# Substitutions in a nanobody against UPF0147 protein GF311_01130

The nanobody covers a mostly helical surface of UPF0147 protein GF311_01130, where hydrophobic side chains lie among charged and polar ones, and it also reaches neighbouring loops. Every structure and effect described here is computed, and none is measured.

Target sequence: MSTGKEFTEEVKEAFENVEKLLNGMMKDRSVPRNIKRVAQRAIDALHNEEESPGVIASNVIYMVDDLSQDPNIPFHVRTSVYRILSLLENIQD

Starting nanobody sequence: QLQLVESGGGLVQAGGSMRLSCAASRNISIYTTGWHRQAPGKQRELVAKIESWGTGYADSVKGRFTISRDNTKNTVYLQMNSLKVEDTAVYYCAAELDYTDDLYWGQGTQVTVSS

Structure prediction before any mutation:
Amino acid sequence: MSTGKEFTEEVKEAFENVEKLLNGMMKDRSVPRNIKRVAQRAIDALHNEEESPGVIASNVIYMVDDLSQDPNIPFHVRTSVYRILSLLENIQD
Amino acid sequence: QLQLVESGGGLVQAGGSMRLSCAASRNISIYTTGWHRQAPGKQRELVAKIESWGTGYADSVKGRFTISRDNTKNTVYLQMNSLKVEDTAVYYCAAELDYTDDLYWGQGTQVTVSS
Repeated sequence: MSTGKEFTEEVKEAFENVEKLLNGMMKDRSVPRNIKRVAQRAIDALHNEEESPGVIASNVIYMVDDLSQDPNIPFHVRTSVYRILSLLENIQD
Repeated sequence: QLQLVESGGGLVQAGGSMRLSCAASRNISIYTTGWHRQAPGKQRELVAKIESWGTGYADSVKGRFTISRDNTKNTVYLQMNSLKVEDTAVYYCAAELDYTDDLYWGQGTQVTVSS
């Protein structure tokens, strides 16, 4: 039975900020569907309660890094991806 | 879309315990889920909430109530201990997802605490 994980305050803040950025992509009508599909997968990974903070961070980084490699993504999406990567880069177990 | 069904309510003596369950029609791991209650003549109030990285409780229930969630069973639970007459209310399961602005409610389950 899961009661929710107790992460450090720094990890919680980082994950909350990452989720805000991903939610922003989901709400934005100018973001293409294929990008929204990646953002949804990243949201799902962010909420995988069976994983440690470091594994969660690595999985999300892996998913959104593909977006940063796409030369055709909208500029504001690229900016958000870089912020997500920055927020997660130092989260370790 | 998301359906929530509460169970486990009923009549209990003060000082007693009761466990509420909320069955969801889909996986709820990305939702903030929780319990609200509404006593007669009062506004609905948050009792407890749970999300992937934490829980929260109303001051009036801290130390007595415990929220938990089993995402493999799509179920949210509220364990209520040391019940008081003022805990008498209809308890509603809720689920919220930020990017859809949706707030889903169950039909409610009556909890009555007799002295």

Numbering runs sequentially along each chain and follows no antibody scheme. At the start, the binder's CDR1 loop touches target H47, CDR2 reaches from target F15 and E16 to H47 and E49, and CDR3 lies against target N23, K27 and I43. Each design makes one substitution in the incumbent, the best design so far.

## Y to R at position 99

Q: Is Y to R at position 99, in CDR3, likely to harm binding?

A: Yes, it is predicted to be harmful. The tyrosine rests against target N23, M26, K27 and I43 and hydrogen-bonds to Q40. The arginine variant cannot be placed reliably, but a flexible, charged chain is plausibly a poor replacement for a ring on this partly hydrophobic patch. The starting design stays.

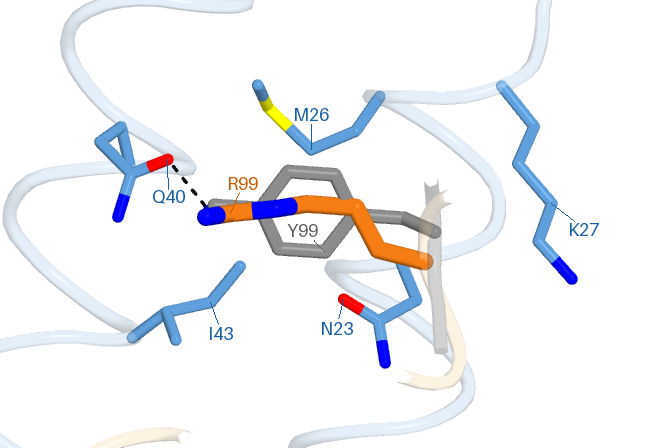
Y to R at position 99, with the old side chain gray, the new one orange and target N23, M26, K27, Q40 and I43 blue. Dashes in these pictures mark polar contacts in a single prediction; some don't hold up in repeat predictions, and the text doesn't count them.

## S to N at position 29

Q: With S to N at position 29, in CDR1, is binding tightened or loosened?

A: Seemingly neither, going by the prediction. The serine only grazes target H47 and E49, so there may be little to lose. The asparagine's contacts are uncertain, and the substitution is not kept.

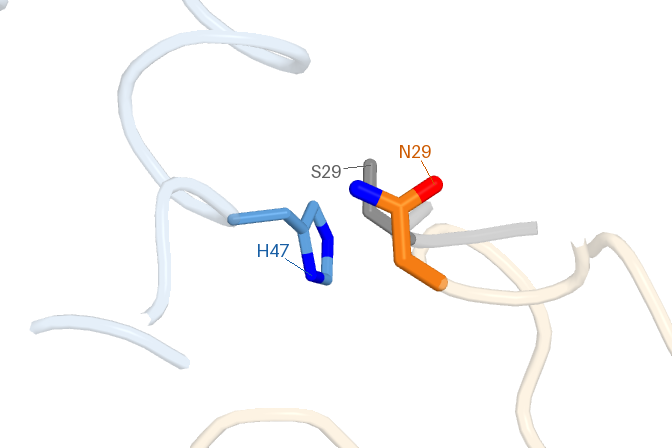
S to N at position 29, with target H47.

## S to D at position 52

Q: Claim: S to D at position 52, in CDR2, makes a better binder than the incumbent. Agree or disagree?

A: Disagree; it is predicted to bind worse. The serine nestles against target H47 and E49, hydrogen-bonding to both. No dependable pose emerges for aspartate, whose charge may be repelled by target E49. Serine stays.

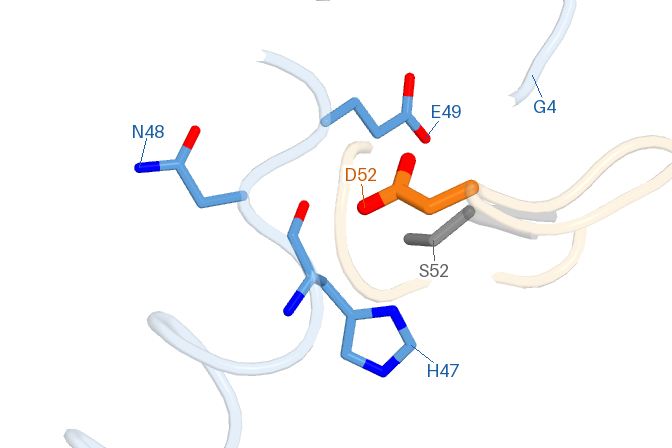
S to D at position 52, with the variant laid onto the earlier design's pose beside target G4, H47, N48 and E49.

## S to R at position 52

Q: Is S to R at position 52 likely to harm binding?

A: Yes, weaker binding is expected. Arginine could in principle pair with target E49, but the variant has no trustworthy placement. The space that serine fills beside target H47 and E49 may be too small for it. The incumbent is unchanged.

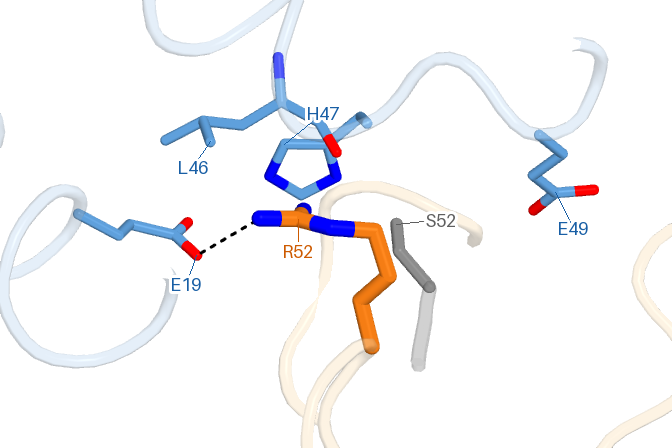
S to R at position 52, with target E19, L46, H47 and E49.

## E to R at position 51

Q: With E to R at position 51, in CDR2, is binding tightened or loosened?

A: Tightened greatly, by the look of the prediction. The glutamate sits near target E16, negative against negative, whereas arginine forms a salt bridge with target E19. Turning repulsion into attraction probably explains the gain. Elsewhere, binder S29 gains a backbone hydrogen bond to target H47, and binder D98 stops packing against target N23. This design becomes the incumbent.

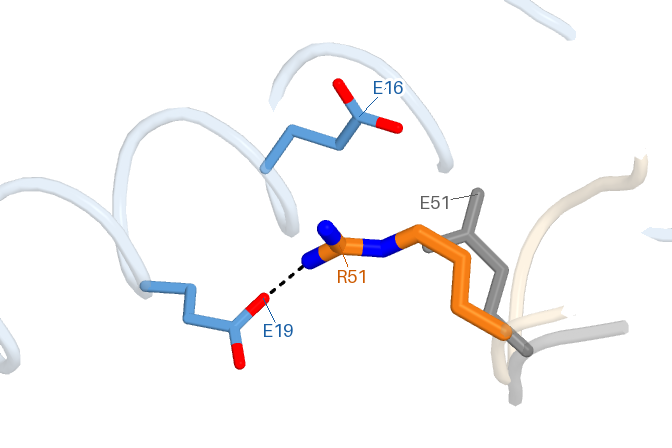
E to R at position 51, with target E16 and E19.

## I to G at position 30

Q: Claim: I to G at position 30, in CDR1, improves on the incumbent. Agree or disagree?

A: Disagree; its computed binding is worse. Isoleucine leans on target I43 and H47, while glycine, lacking a side chain, scarcely reaches H47. Binder S29 also loses its backbone hydrogen bond. The lost packing seems to outweigh new bonds from CDR2 to target E16, and isoleucine stays.

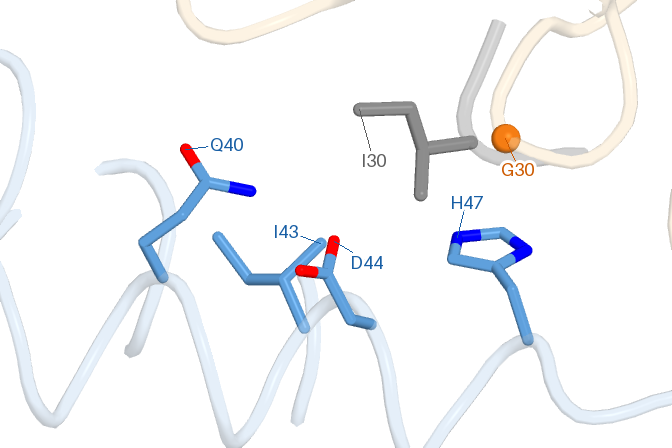
I to G at position 30, with target Q40, I43, D44 and H47.

## W to Y at position 53

Q: Is W to Y at position 53, in CDR2, likely to harm binding?

A: Yes, the prediction is for harm. Tryptophan spreads across target F7, K12, F15, E16, E19, L46 and H47. Tyrosine hydrogen-bonds to target E19 but packs only against F7, F15 and E16, and binder R51 loses its salt bridge to target E19. The smaller ring apparently cannot fill this broad site, so tryptophan stays.

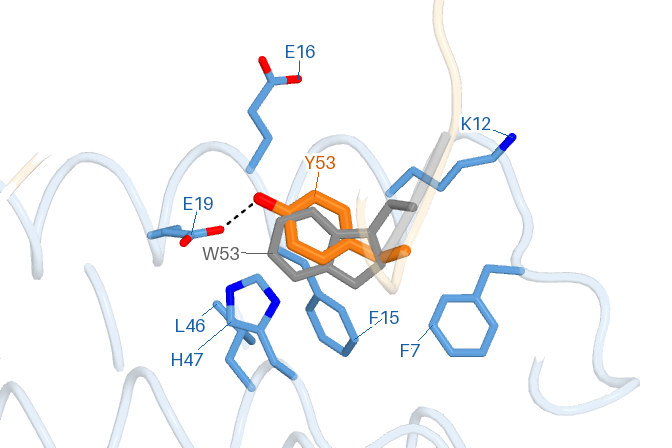
W to Y at position 53, with target F7, K12, F15, E16, E19, L46 and H47.

## S to R at position 29

Q: With S to R at position 29, is binding tightened or loosened?

A: Tightened, as modelled. Arginine keeps the hydrogen bond from the binder's backbone to target H47, lies against that histidine and bonds to the backbone of target D44 and H47. Its reach may be what serine and asparagine lack. Binder R51 and W53 also gain bonds to target E16, while binder I30 leaves target I43. R29 joins R51 in the incumbent.

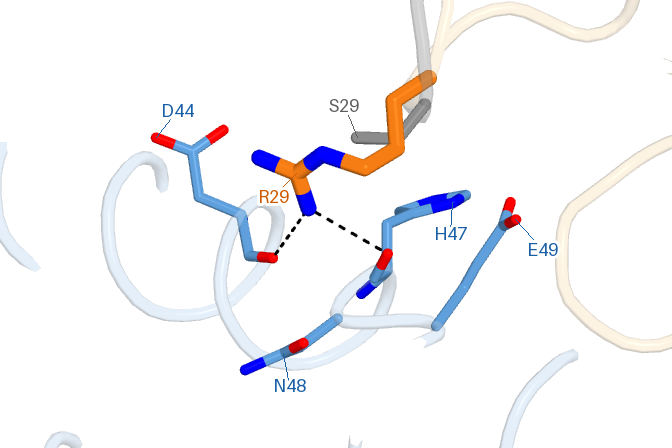
S to R at position 29, with target D44, H47, N48 and E49.

## R to E at position 51

Q: Claim: R to E at position 51, restoring the starting residue, makes a better binder. Agree or disagree?

A: Disagree; it is predicted to bind far worse. Salt bridges to target E16 and E19 give way to a negative charge beside E16, and binder R29 and W53 each lose hydrogen bonding. Charge matching here evidently still matters with R29 present. R51 stays.

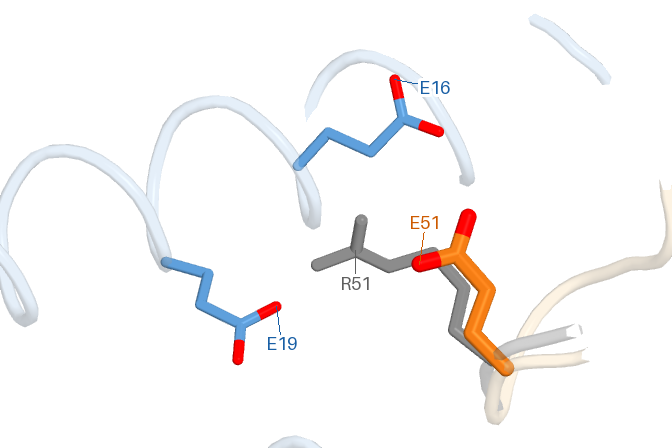
R to E at position 51, with target E16 and E19.

## Y to T at position 99

Q: Is Y to T at position 99 likely to harm binding?

A: Yes, binding is expected to suffer. Threonine still touches target N23 but gives up the tyrosine's contacts with M26, K27, Q40 and I43, probably because it is too short. New contacts between CDR2 and target G4, K5 and E6 do not appear to compensate. Tyrosine stays.

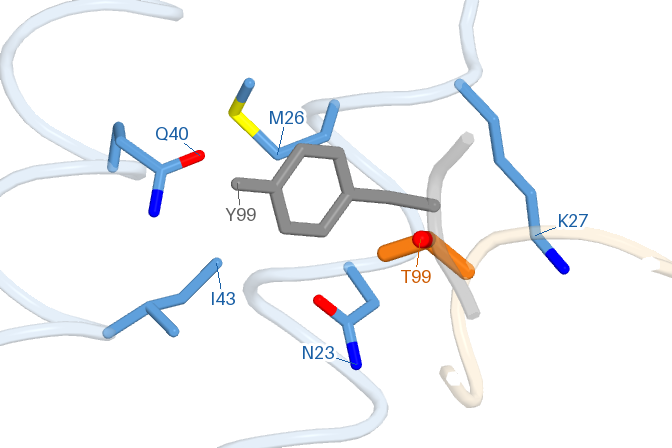
Y to T at position 99, with target N23, M26, K27, Q40 and I43.

## I to M at position 50

Q: With I to M at position 50, in CDR2, is binding tightened or loosened?

A: Seemingly neither; predicted binding is about equal. Isoleucine makes no lasting contact with the target, and methionine merely brushes target S2, which suggests a peripheral position. The incumbent stands.

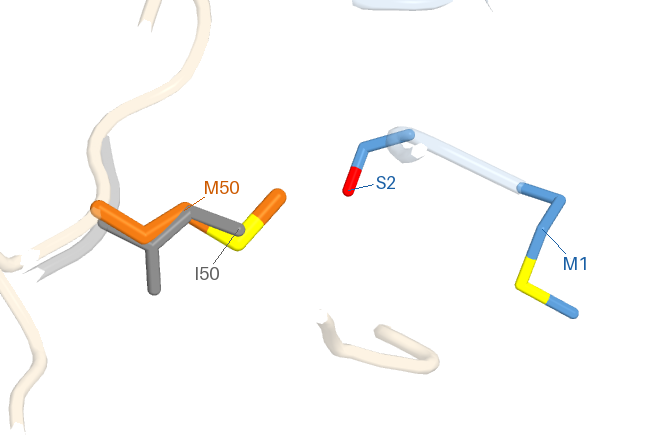
I to M at position 50, with target M1 and S2.

## I to R at position 30

Q: Claim: I to R at position 30 gives a better binder than the incumbent. Agree or disagree?

A: Disagree; modelled binding is worse. Like isoleucine, arginine rests on target H47, and it adds a salt bridge to target D44. Binder D98 loses packing against target N23, but other contacts appear, including a salt bridge from binder D101 to target K27. The contacts do not explain the decline. Isoleucine stays.

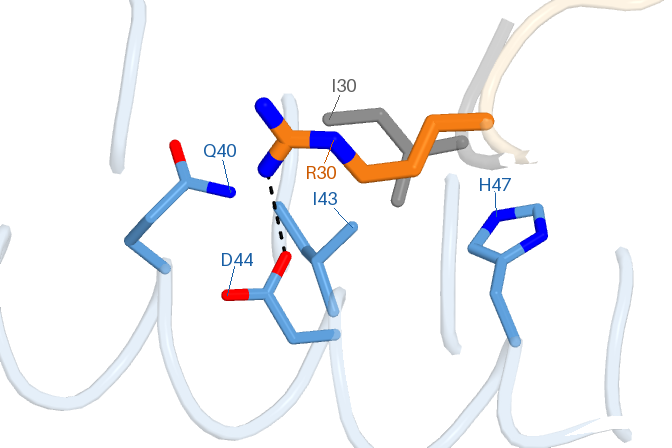
I to R at position 30, with target Q40, I43, D44 and H47.

## S to Q at position 52

Q: Is S to Q at position 52 likely to harm binding?

A: Yes, it is predicted to be very harmful. Serine's hydrogen bonds to target H47 and E49 have no clear counterpart, since the variant's pose is unresolved. Glutamine is polar and uncharged, so its greater size is the likelier problem. Serine is retained.

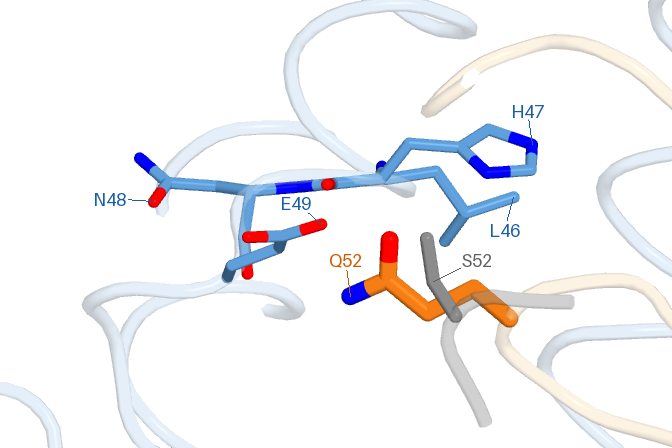
S to Q at position 52, with target L46, H47, N48 and E49.

## D to T at position 98

Q: With D to T at position 98, in CDR3, is binding tightened or loosened?

A: Loosened, by the look of the model. Aspartate touches and hydrogen-bonds to target N23 and forms a salt bridge with target K27. Threonine offers only a backbone hydrogen bond to N23, and neighbouring binder Y99 loses contact with target I43. These losses may contribute, despite new CDR2 contacts with target T3 and E6. Threonine is not kept.

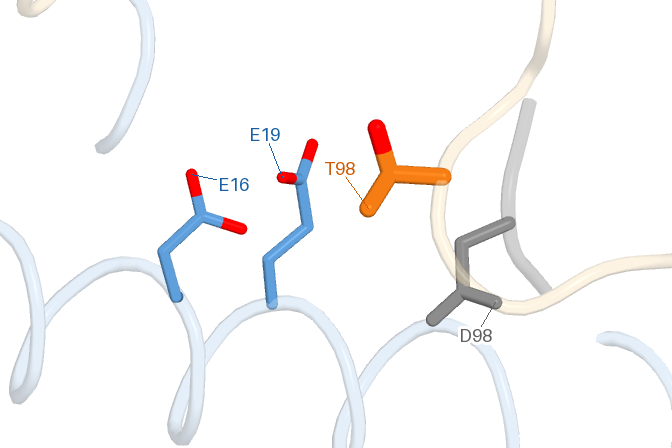
D to T at position 98, with the old binder laid onto the new pose and target E16 and E19 drawn.

## D to G at position 98

Q: Claim: D to G at position 98 makes a better binder than the incumbent. Agree or disagree?

A: Agree, it is predicted to bind better. The contacts do not show why: glycine gives up the aspartate's bonds and only skims target N23 and K27, while binder Y99 also loses target K27. Perhaps glycine lets the loop adopt a shape that aspartate and threonine resist. G98 joins R29 and R51 in the incumbent.

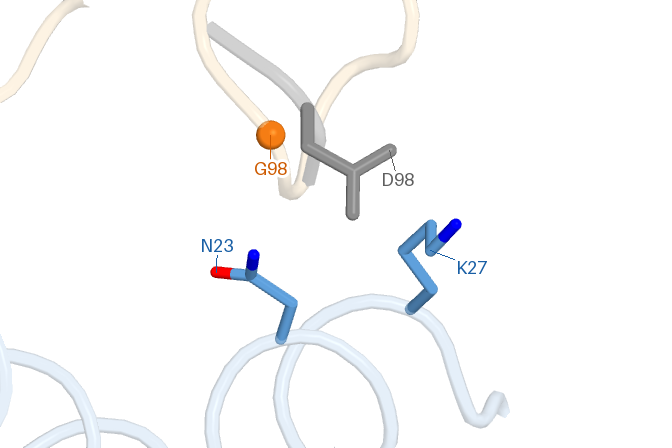
D to G at position 98, with target N23 and K27.

## S to A at position 52

Q: Is S to A at position 52 likely to harm binding?

A: Yes, computed binding weakens. Alanine still fits against target H47 and E49 but lacks serine's hydrogen bonds to them, and binder R29 loses its backbone bond to target H47. Small size alone seems insufficient without the hydroxyl. Serine stays.

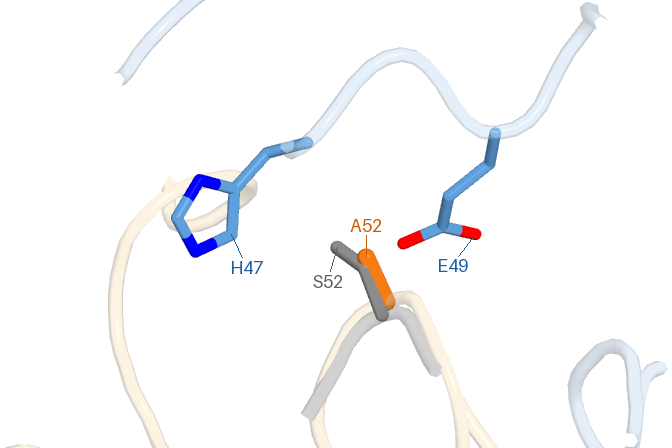
S to A at position 52, with target H47 and E49.

## S to D at position 52, alongside R29, R51 and G98

Q: With S to D at position 52 in the present incumbent, is binding tightened or loosened?

A: Loosened greatly, according to the prediction. Serine hydrogen-bonds to target H47 and E49, whereas the aspartate variant again cannot be positioned with confidence. Added bulk and negative charge beside target E49 remain plausible causes. The incumbent holds.

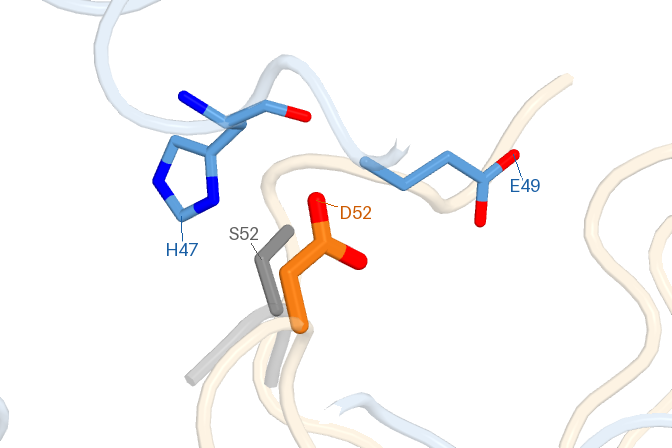
S to D at position 52, with target H47 and E49.

## The resulting design

The best design combines S to R at position 29, E to R at position 51 and D to G at position 98. It is predicted to bind far better than the start, with moderate confidence in the modelled interface.

Final sequence: QLQLVESGGGLVQAGGSMRLSCAASRNIRIYTTGWHRQAPGKQRELVAKIRSWGTGYADSVKGRFTISRDNTKNTVYLQMNSLKVEDTAVYYCAAELGYTDDLYWGQGTQVTVSS

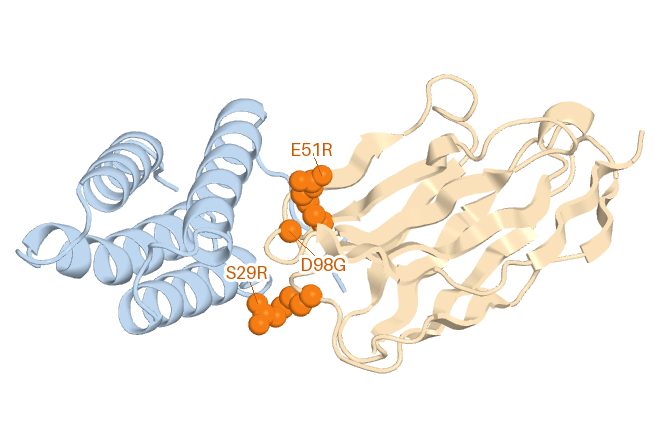
The whole final complex, with the target pale blue, the binder pale orange and the side chains that differ from the start as orange spheres.

## What this target wants from a binder

In CDR2, the predictions favor a positive side chain at position 51, facing target E16 and E19, although only the salt bridge to E16 appears in the final model. They favor serine at 52, small and able to hydrogen-bond to target H47 and E49, and the broad ring of tryptophan at 53 against the patch around target F15 and L46.

In CDR1, they favor a long hydrogen-bond donor, arginine, at 29 and hydrophobic isoleucine at 30, both against target H47. In CDR3, they favor glycine at 98 beside tyrosine at 99, which covers target N23, M26, Q40 and I43. Binder framework residues R69 and N71 bond to target E49, and binder D101 pairs with target K27, though no substitution tests these.

The predictions argue against negative charge at binder position 51, a larger or hydroxyl-free residue at 52, a smaller ring at 53, glycine or arginine at 30, threonine at 98 and loss of the ring at 99. They also caution against judging by salt bridges alone, since predicted binding falls with a bridge added at position 30 and rises when glycine removes one at 98.